The target is a DUF2218 domain-containing protein from Actinomycetes, possibly just one domain of it.

Target sequence (residues cited without a prefix): MTQQSFRQTANVTIDRPARYGKQLASHIGHKVTVDTVDNGWIAHIAGGLGSITPQASTLDLVAEGVDDASLERIKDVLERHLRKFAGELDIKVDWS

Starting antibody Fv (heavy chain H: and light chain L:, each numbered sequentially): VH: QVQLQESGPGLVAPSQSLSITCTVSGFSLTRYSVNWVRQPPGKGLEWLGMIVVNGSAVYNSALKSRLSISKDNSKSQVFLKMNSLHTDDTARYYCARDTKYGMSYWGQGTTLTVSS VL: DIVLTQSPASLSASVGETVTITCRASGNVDDLLAWYQQKQGKSPQLLVYYASRLLDGVPSRFSGSGSGTQYSLKINSLQPEDFGSYYCQHDFVPPWTFGGGTKLEIK

The two are predicted to dock like this:
């Protein structure tokens, strides 16, 4: 129950979600443990989890912190690198 | 208003155990993790560990065998226990609450002297 | 564990000078690097978070920079209240660690 209170999702509209998802997971995987799962990747960041799941027209990101600070750190890592890779695209990362 | 206050025994003999209590107010231990940090006289800061919201703890790797961190959410208290004290454990001990910015709220610290 | 190495361990400087303190990480901390100031006899105070972002109320003469494994804190035009000790700290991969500290003394 308490894990759900430090969880946010961003469904990022982006061209070629599978390509950017793989690029994001690979880059982060040079720094932290990243598990490959059936429909994406799970990165171990700031004591919590960052999930990367490509869909048809979106790249879905889930940040699950162990507390509010962990949650914000995971969001920052995921968003900063995705924006860097998608530099010419005007992507919107809206967490909810 | 967020406040943290450490209390401990002050002076202990070597080989004894330390127990320090951090009493918090202005926030809930069900929402925020709390860190323990110490500082030997004239030396730098050393992170000791953290009690996570769900009650599990993460420890400094070098001290893990001697440390235990726990809490009582209903009493708004976090506990640091350290066994087998050495004179090197003489330090000021702080508790601090993490925020999205970092450790923004610190107690005043309590001094532990380990001496024969 | 990620080890943070600060340089210099101590330095002396005059009011009005500009100083730079460095922090090198033994592994990439991905900008999750903070800087703390500690004045004599006081608890540490957060200055910079996420490598380069100043906490509200911190004077603009402080600036943080760096990425990956190399980070710096710069203090332009030192003021008397800036003397004390400075520590870097990361929270990217547990356990968290502090740098060894830099003591900044008045010349």
């Amino acid at each position: 129950m308490t894990q759900q209170s430090f969880r946010q999702t961003a469904n990022v509209t982006i061209d070629r979600p599978a390509r950017y998802g793989k690029q994001l997971a690979s880059h982060i995987g040079h720094k932290v443990t990243v598990d490959t799962v059936d429909n994406g990747w799970i990165a171990h960041i700031a004591g919590g989890l960052g999930s990367i799941t490509p869909q048809a027209s979106t790249l879905d990101l889930v940040a699950e912190g162990v507390d509010d600070a962990s949650l914000e750190r995971i969001k920052d890592v995921l968003e900063r690198h995705l924006r860097k890779f998608a530099g010419e695209l005007d992507i919107k990362v809206d967490w909810s | 208003q967020v406040q943290l206050q450490e209390s401990g025994p002050g002076l202990v003999a070597p080989s004894q155990s330390l127990s320090i209590t951090c009493t918090v107010s202005g926030f809930s231990l069900t929402r925020y993790s709390v860190n323990w940090v110490r500082q030997p006289p004239g030396k730098g800061l050393e992170w000791l560990g953290m009690i996570v919201v769900n009650g599990s703890a993460v420890y400094n790797s070098a001290l893990k065998s001697r440390l235990s961190i726990s809490k009582d959410n209903s009493k708004s208290q976090v506990f640091l226990k350290m066994n087998s004290l050495h004179t090197d454990d003489t330090a000021r001990y702080y508790c601090a609450r993490d925020t999205k910015y970092g450790m923004s709220y610190w107690g005043q610290g309590t001094t532990l002297t380990v001496s024969s | 564990d990620i080890v943070l190495t600060q340089s210099p361990a101590s330095l002396s400087a005059s009011v009005g000078e500009t100083v730079t303190i460095t922090c090198r990480a033994s592994g990439n901390v991905d900008d999750l690097l903070a800087w703390y100031q500690q004045k004599q006899g006081k608890s540490p105070q957060l200055l910079v978070y996420y490598a380069s972002r100043l906490l509200d109320g911190v004077p603009s003469r402080f600036s943080g920079s760096g990425s990956g494994t190399q980070y710096s804190l710069k203090i332009n035009s030192l003021q008397p209240e800036d003397f004390g000790s400075y520590y870097c700290q990361h929270d990217f991969v547990p356990p968290w660690t502090f740098g060894g500290g830099t003591k900044l003394e008045i010349k």

All structures and effects on binding here are a computer model's best guesses, and none has been measured.

## Step 1

Q: What does L:D30W, in CDR-L1, do to the starting design?

A: A large loss is predicted, with no reliable pose. L:Asp30 forms salt bridges with Lys31 and Arg80, hydrogen-bonds to His81, and makes a backbone hydrogen bond with Arg80. A bulky, neutral indole probably cannot replace a small anion among these basic side chains. The starting design remains the incumbent, the best so far.

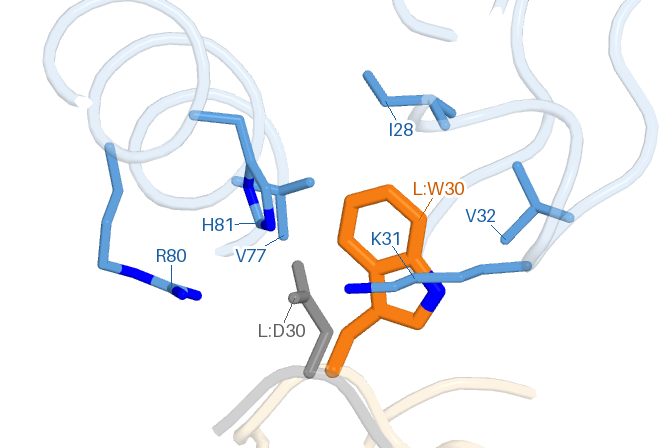
L:D30W near Lys31, Arg80 and His81, with the old side chain gray, the new one orange and the target's residues blue. Throughout, dashed lines are the polar contacts of just the one model drawn; the discussion ignores those that don't recur across predictions.

## Step 2

Q: How does the neighboring change L:D31Y fare?

A: It is computed to be unfavorable. Tyrosine still lies against Arg80 but cannot keep the aspartate's salt bridge. The L:Arg53 bridge to Asp76 also goes, and a new hydrogen bond from H:Arg31 to Gln4 apparently does not compensate.

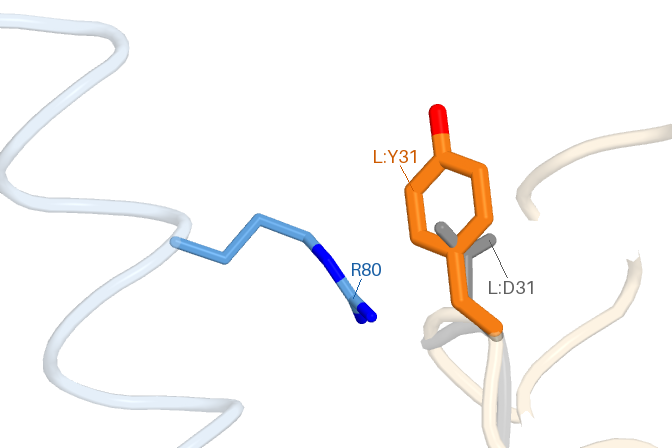
L:D31Y beside Arg80.

## Step 3

Q: What follows from L:N28G, also in CDR-L1?

A: The predicted effect is strongly negative, and the model cannot place the binder with confidence. L:Asn28 rests against Lys31. Glycine removes that side chain and may also loosen the loop carrying L:Asp30.

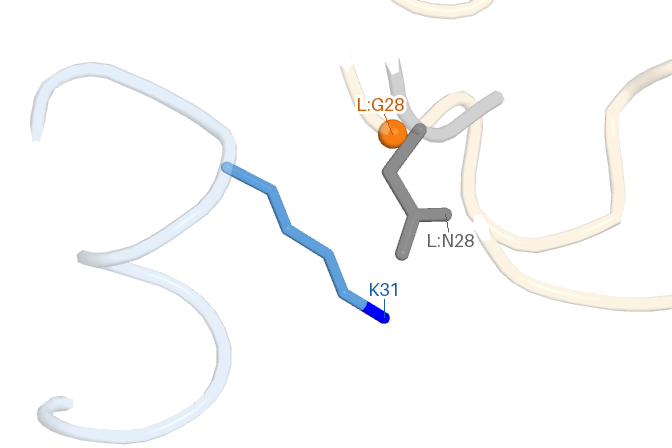
L:N28G beside Lys31.

## Step 4

Q: What is the effect of L:F92L + L:P94L in CDR-L3?

A: The pair is predicted to be advantageous and becomes the incumbent. L:Leu92 gives up the phenylalanine's contacts with Lys31 and Ile45 but keeps Val32 and the backbone hydrogen bond to Ala46. L:Leu94 covers Gly47 as proline did, and L:Val93 now reaches Val32, while L:Asp31 loses Arg80 and L:Arg53 loses Asp76. The loop may settle better on this nonpolar patch, though neither change can be credited alone.

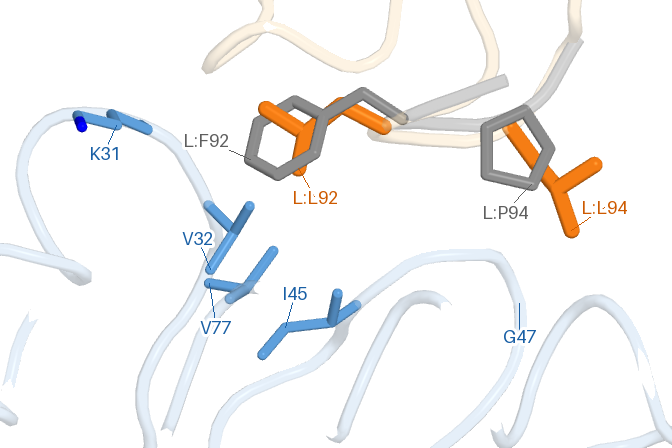
L:F92L + L:P94L with Lys31, Val32, Ile45 and Gly47.

## Step 5

Q: How does H:R31L + H:V53M, spanning CDR-H1 and CDR-H2, compare?

A: This is expected to be a much weaker binder, and its pose is uncertain. In the incumbent, H:Arg31 touches Gln4 and pairs with Asp68, while H:Val53 sits against Phe6 and Asp67. Leucine cannot form the salt bridge, and the longer methionine may crowd its site; either could be responsible.

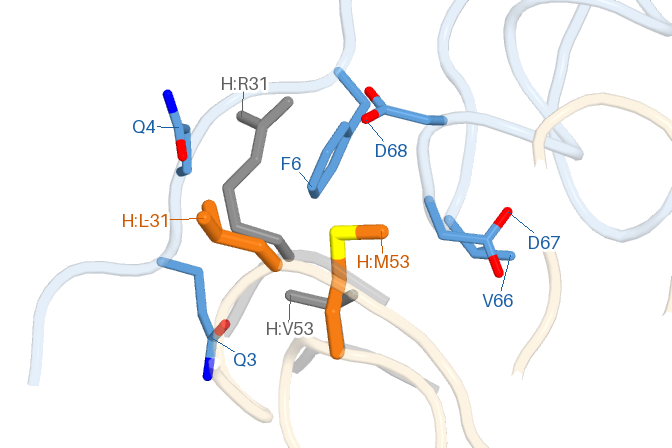
H:R31L + H:V53M laid onto the earlier design's pose, near Gln4, Phe6, Asp67 and Asp68.

## Step 6

Q: What about L:D30N + L:Y50W, in CDR-L1 and CDR-L2?

A: The result is a large predicted loss, without a dependable pose. Asparagine keeps the shape of L:Asp30 but lacks the charge that pairs with Lys31 and Arg80. Tryptophan adds bulk where L:Tyr50 lies on Arg73 and Asp76. The two effects cannot be separated.

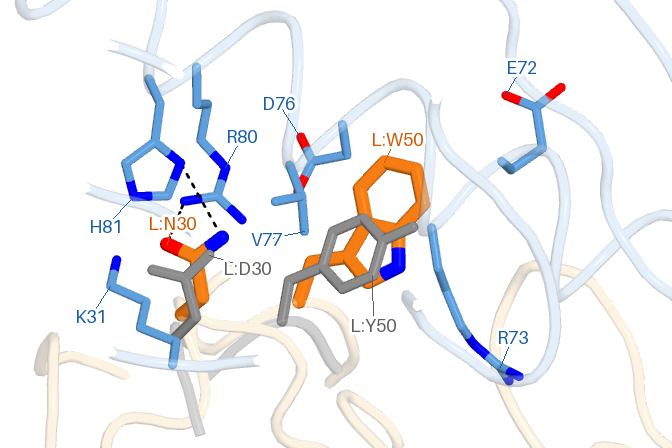
L:D30N + L:Y50W with Lys31, Arg73, Asp76, Arg80 and His81.

## Step 7

Q: Where does L:D30P + L:L94F leave the design?

A: The pair is computed to be very unfavorable, and no convincing pose emerges. Proline removes the L:Asp30 carboxylate and constrains the backbone, while phenylalanine puts a ring where L:Leu94 meets Gly47. Step 1 makes position 30 the likelier cause.

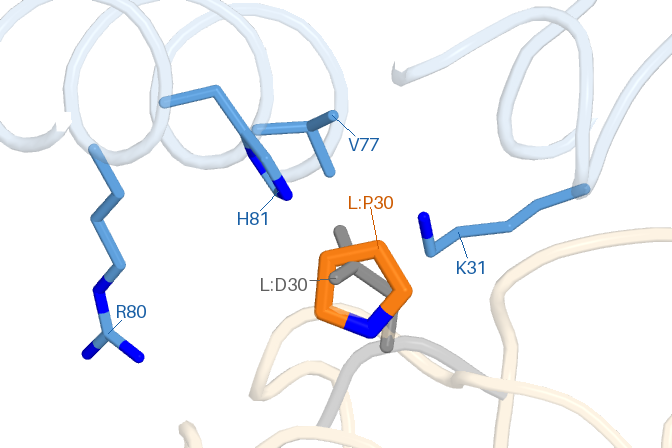
L:D30P near Lys31, Arg80 and His81.

## Step 8

Q: How does L:L92W perform in CDR-L3?

A: It is predicted to be highly damaging. Yet tryptophan keeps the Val32 contact and the Ala46 backbone bond, and adds Lys31, Ile45 and Val77; H:Asp98 also gains a salt bridge with Arg73. These contacts do not explain the loss, although the large ring may fit only with strain.

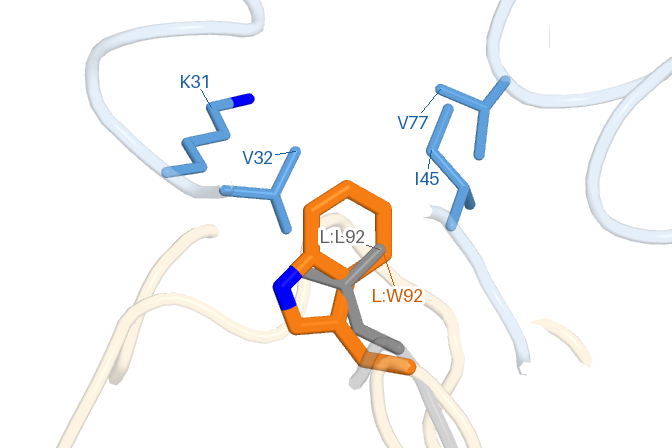
L:L92W among Lys31, Val32, Ile45 and Val77.

## Step 9

Q: What happens with H:R31I alone?

A: A much weaker binder is expected. Isoleucine touches Phe6 in place of the arginine's Gln4 contact and Asp68 salt bridge, and the binder shifts on the target. Together with step 5, this suggests that a nonpolar side chain is a poor substitute for the charge.

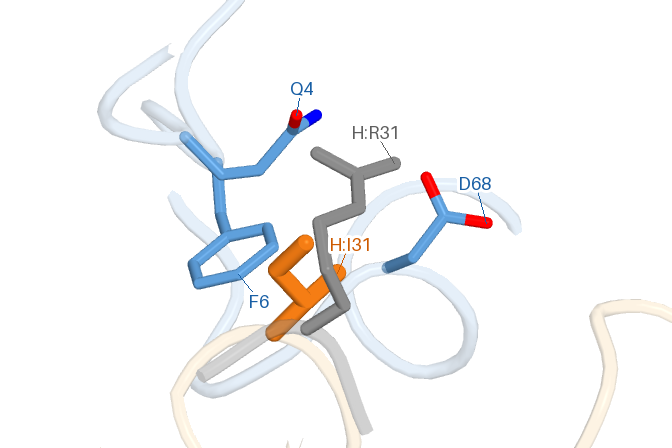
H:R31I near Gln4, Phe6 and Asp68.

## Step 10

Q: What does H:N54Y do in CDR-H2?

A: Its predicted effect is sharply negative, and the pose becomes unreliable. H:Asn54 has no consistent contact with the target, so lost contacts offer no explanation. Tyrosine might clash or disturb the loop's shape.

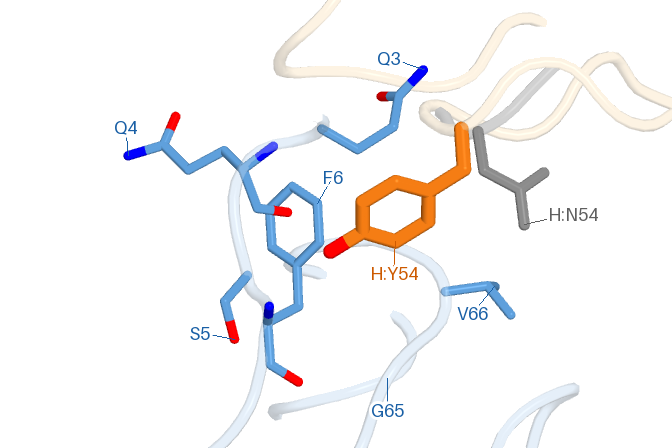
H:N54Y laid onto the earlier design's pose, near Gln4, Phe6 and Val66.

## Step 11

Q: How does L:L94W fare in CDR-L3?

A: It brings a predicted gain and becomes the incumbent. Tryptophan keeps the leucine's contact with Gly47 and extends to Val66. Glycine has no side chain, which plausibly leaves room for a broad ring to cover both loop residues. H:Tyr101 also gains a backbone hydrogen bond with Arg73, and the L:Asp31 bridge to Arg80 returns.

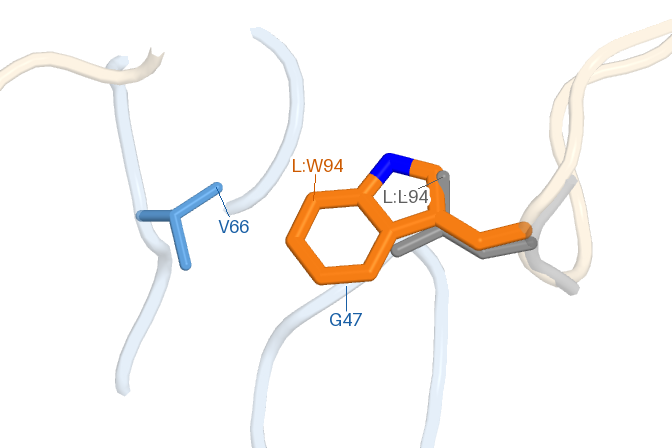
L:L94W with Gly47 and Val66.

## Step 12

Q: What comes of H:K100R in CDR-H3?

A: It is predicted to be tolerated, with no clear gain, so the incumbent stays. Arginine preserves the lysine's packing on Glu72 and its backbone hydrogen bond with Arg73. It adds a salt bridge to Glu72, perhaps offset by the loss of the one between L:Asp31 and Arg80.

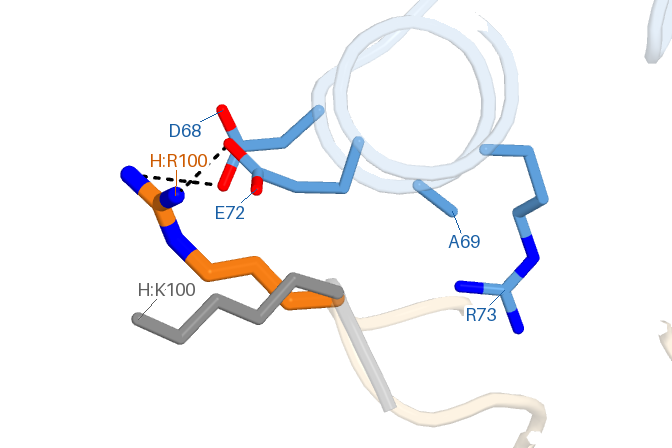
H:K100R near Glu72 and Arg73.

## Step 13

Q: And H:K100T at the same position?

A: A large loss is predicted. Threonine keeps neither of the lysine's contacts, the binder moves, and L:Asp31 loses its bridge to Arg80. Since arginine is accepted, this position seems to need length, positive charge or both beside Glu72.

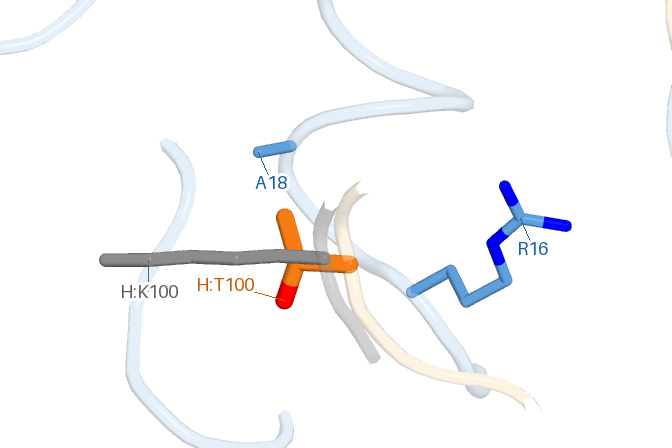
H:K100T with the old binder laid onto the new pose, near Arg16 and Ala18.

## Step 14

Q: How does H:D98L + H:K100R, both in CDR-H3, compare?

A: The predicted effect is neutral, and the incumbent stands. Leucine keeps the Ala69 contact and removes a negative charge close to Asp67, while H:Arg100 again pairs with Glu72. Any benefit may be cancelled as H:Ser33 stops packing on Asp67 and L:Trp96 on Ala46.

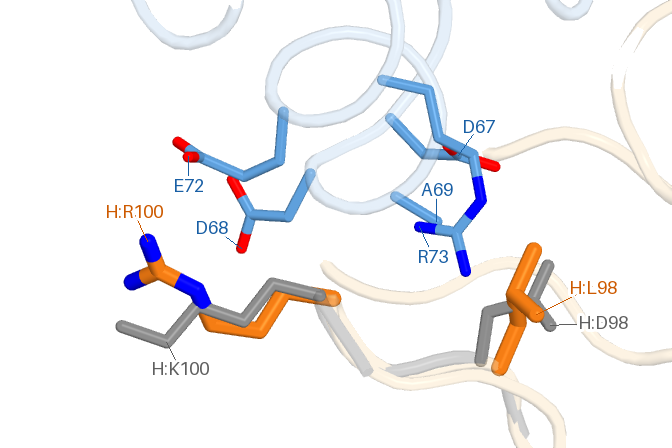
H:D98L + H:K100R with Asp67, Ala69, Glu72 and Arg73.

## Step 15

Q: What is the result of L:D30E + L:Y50N?

A: The combination is computed to be strongly unfavorable. Glutamate retains the aspartate's salt bridges and hydrogen bonds but no longer packs on His81. Asparagine only grazes Arg73 and Asp76, which the tyrosine covers, and loses its hydrogen bond to the Glu72 backbone. Both changes may contribute.

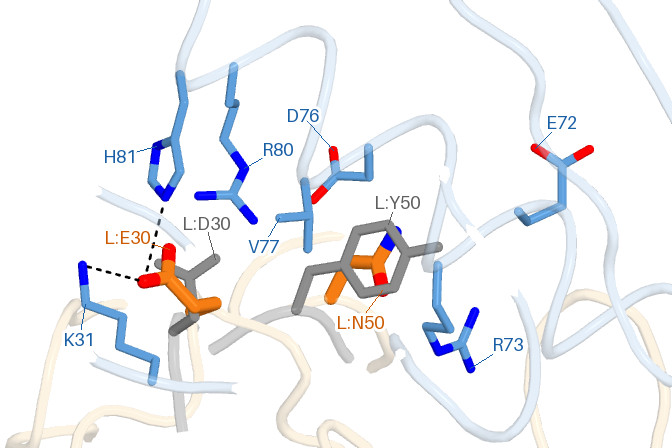
L:D30E + L:Y50N with Lys31, Glu72, Arg73, Asp76, Arg80 and His81.

## Step 16

Q: What does H:V53P + L:D31K do?

A: It is predicted to be severely damaging, with no trustworthy pose. Proline replaces a valine that rests on Phe6, and lysine puts a positive charge where L:Asp31 pairs with Arg80. Repulsion from Arg80 is a plausible cause, though this pair alone cannot establish it.

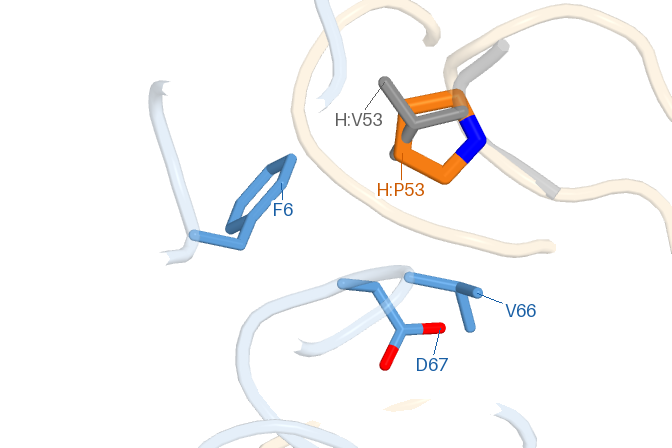
H:V53P laid onto the earlier design's pose, near Phe6, Val66 and Asp67.

## Step 17

Q: How does H:V53P + H:D98L fare?

A: Predicted binding is essentially unchanged, and the incumbent is kept. Proline holds the Phe6 contact and adds Asp67, while leucine stays on Ala69 without the aspartate's like-charge pairing. That proline is accepted here points to L:D31K as the main problem in step 16.

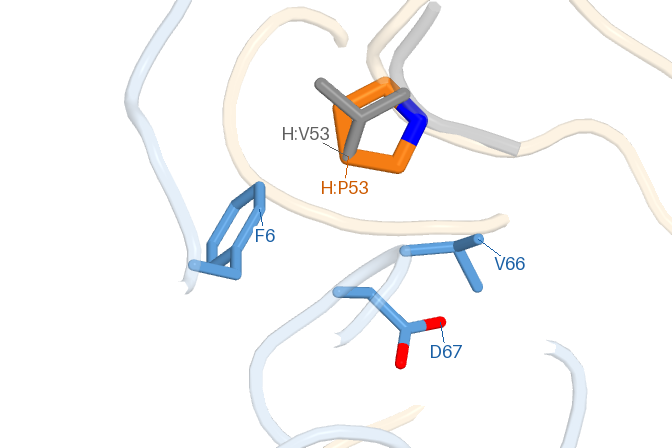
H:V53P with Phe6, Val66 and Asp67.

## Step 18

Q: What follows from H:G102N + L:D30E, in CDR-H3 and CDR-L1?

A: The predicted effect is heavily negative. H:Asn102, like glycine, hardly reaches Arg73. L:Glu30 keeps its hydrogen bonds but loses Lys31 and the salt bridge to Arg80. Around Arg73, backbone bonds from H:Lys100 and H:Tyr101 give way to one from H:Thr99 and a salt bridge from H:Asp98, and L:Tyr50 leaves Asp76. With step 15, this hints that glutamate is too long, though it is never tested alone.

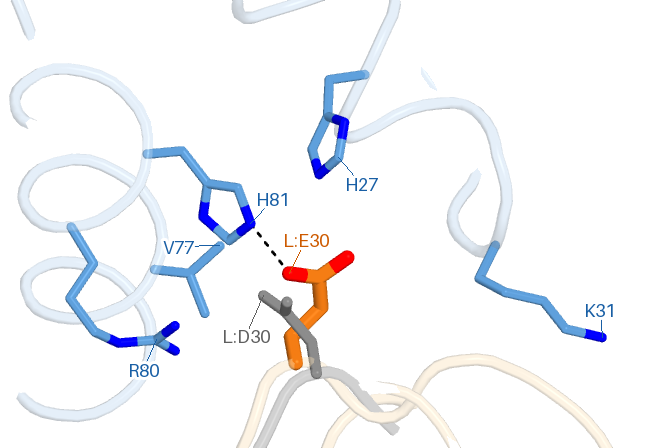
L:D30E near Lys31, Arg80 and His81.

## What the target wants

The best design is the incumbent from step 11, which differs from the start by L:F92L + L:P94W. It is expected to be a much stronger binder, and its modelled interface is confident.

Final sequence: VH: QVQLQESGPGLVAPSQSLSITCTVSGFSLTRYSVNWVRQPPGKGLEWLGMIVVNGSAVYNSALKSRLSISKDNSKSQVFLKMNSLHTDDTARYYCARDTKYGMSYWGQGTTLTVSS VL: DIVLTQSPASLSASVGETVTITCRASGNVDDLLAWYQQKQGKSPQLLVYYASRLLDGVPSRFSGSGSGTQYSLKINSLQPEDFGSYYCQHDLVWPWTFGGGTKLEIK

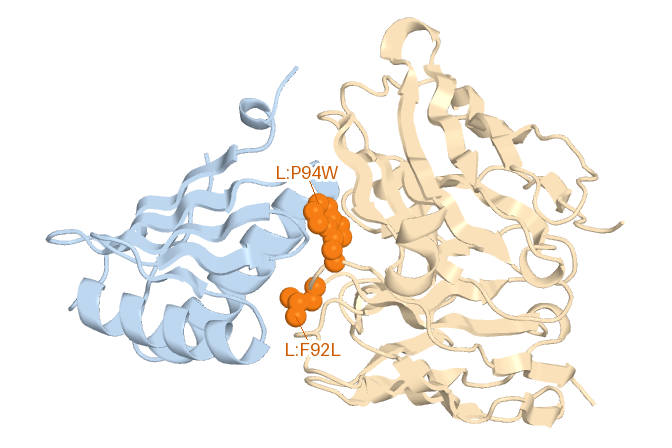
The final complex, with the target pale blue, the binder pale orange and the side chains that differ from the start as orange spheres.

The predictions favor acidic CDR-L1 residues facing Lys31, Arg80 and His81. Aspartate at L:30 matters most, as every variant replacing it suffers a large predicted loss; aspartate is also preferred at L:31, and asparagine over glycine at L:28. L:Tyr50 and the L:Asp91 salt bridge hold Arg73, though neither is tested alone.

In CDR-L3, the predictions favor leucine at L:92, against Val32 and backbone-bonded to Ala46, and tryptophan at L:94, across Gly47 and Val66. On the heavy chain they favor arginine at H:31 near Asp68, lysine or arginine at H:100 beside Glu72, and a compact nonpolar residue at H:53 on Phe6. H:98 accepts aspartate or leucine.

They argue against removing or reversing the CDR-L1 charges, making H:31 nonpolar, shortening H:100 to threonine, and placing tryptophan at L:92 or tyrosine at H:54. Extra contacts alone do not ensure a predicted gain.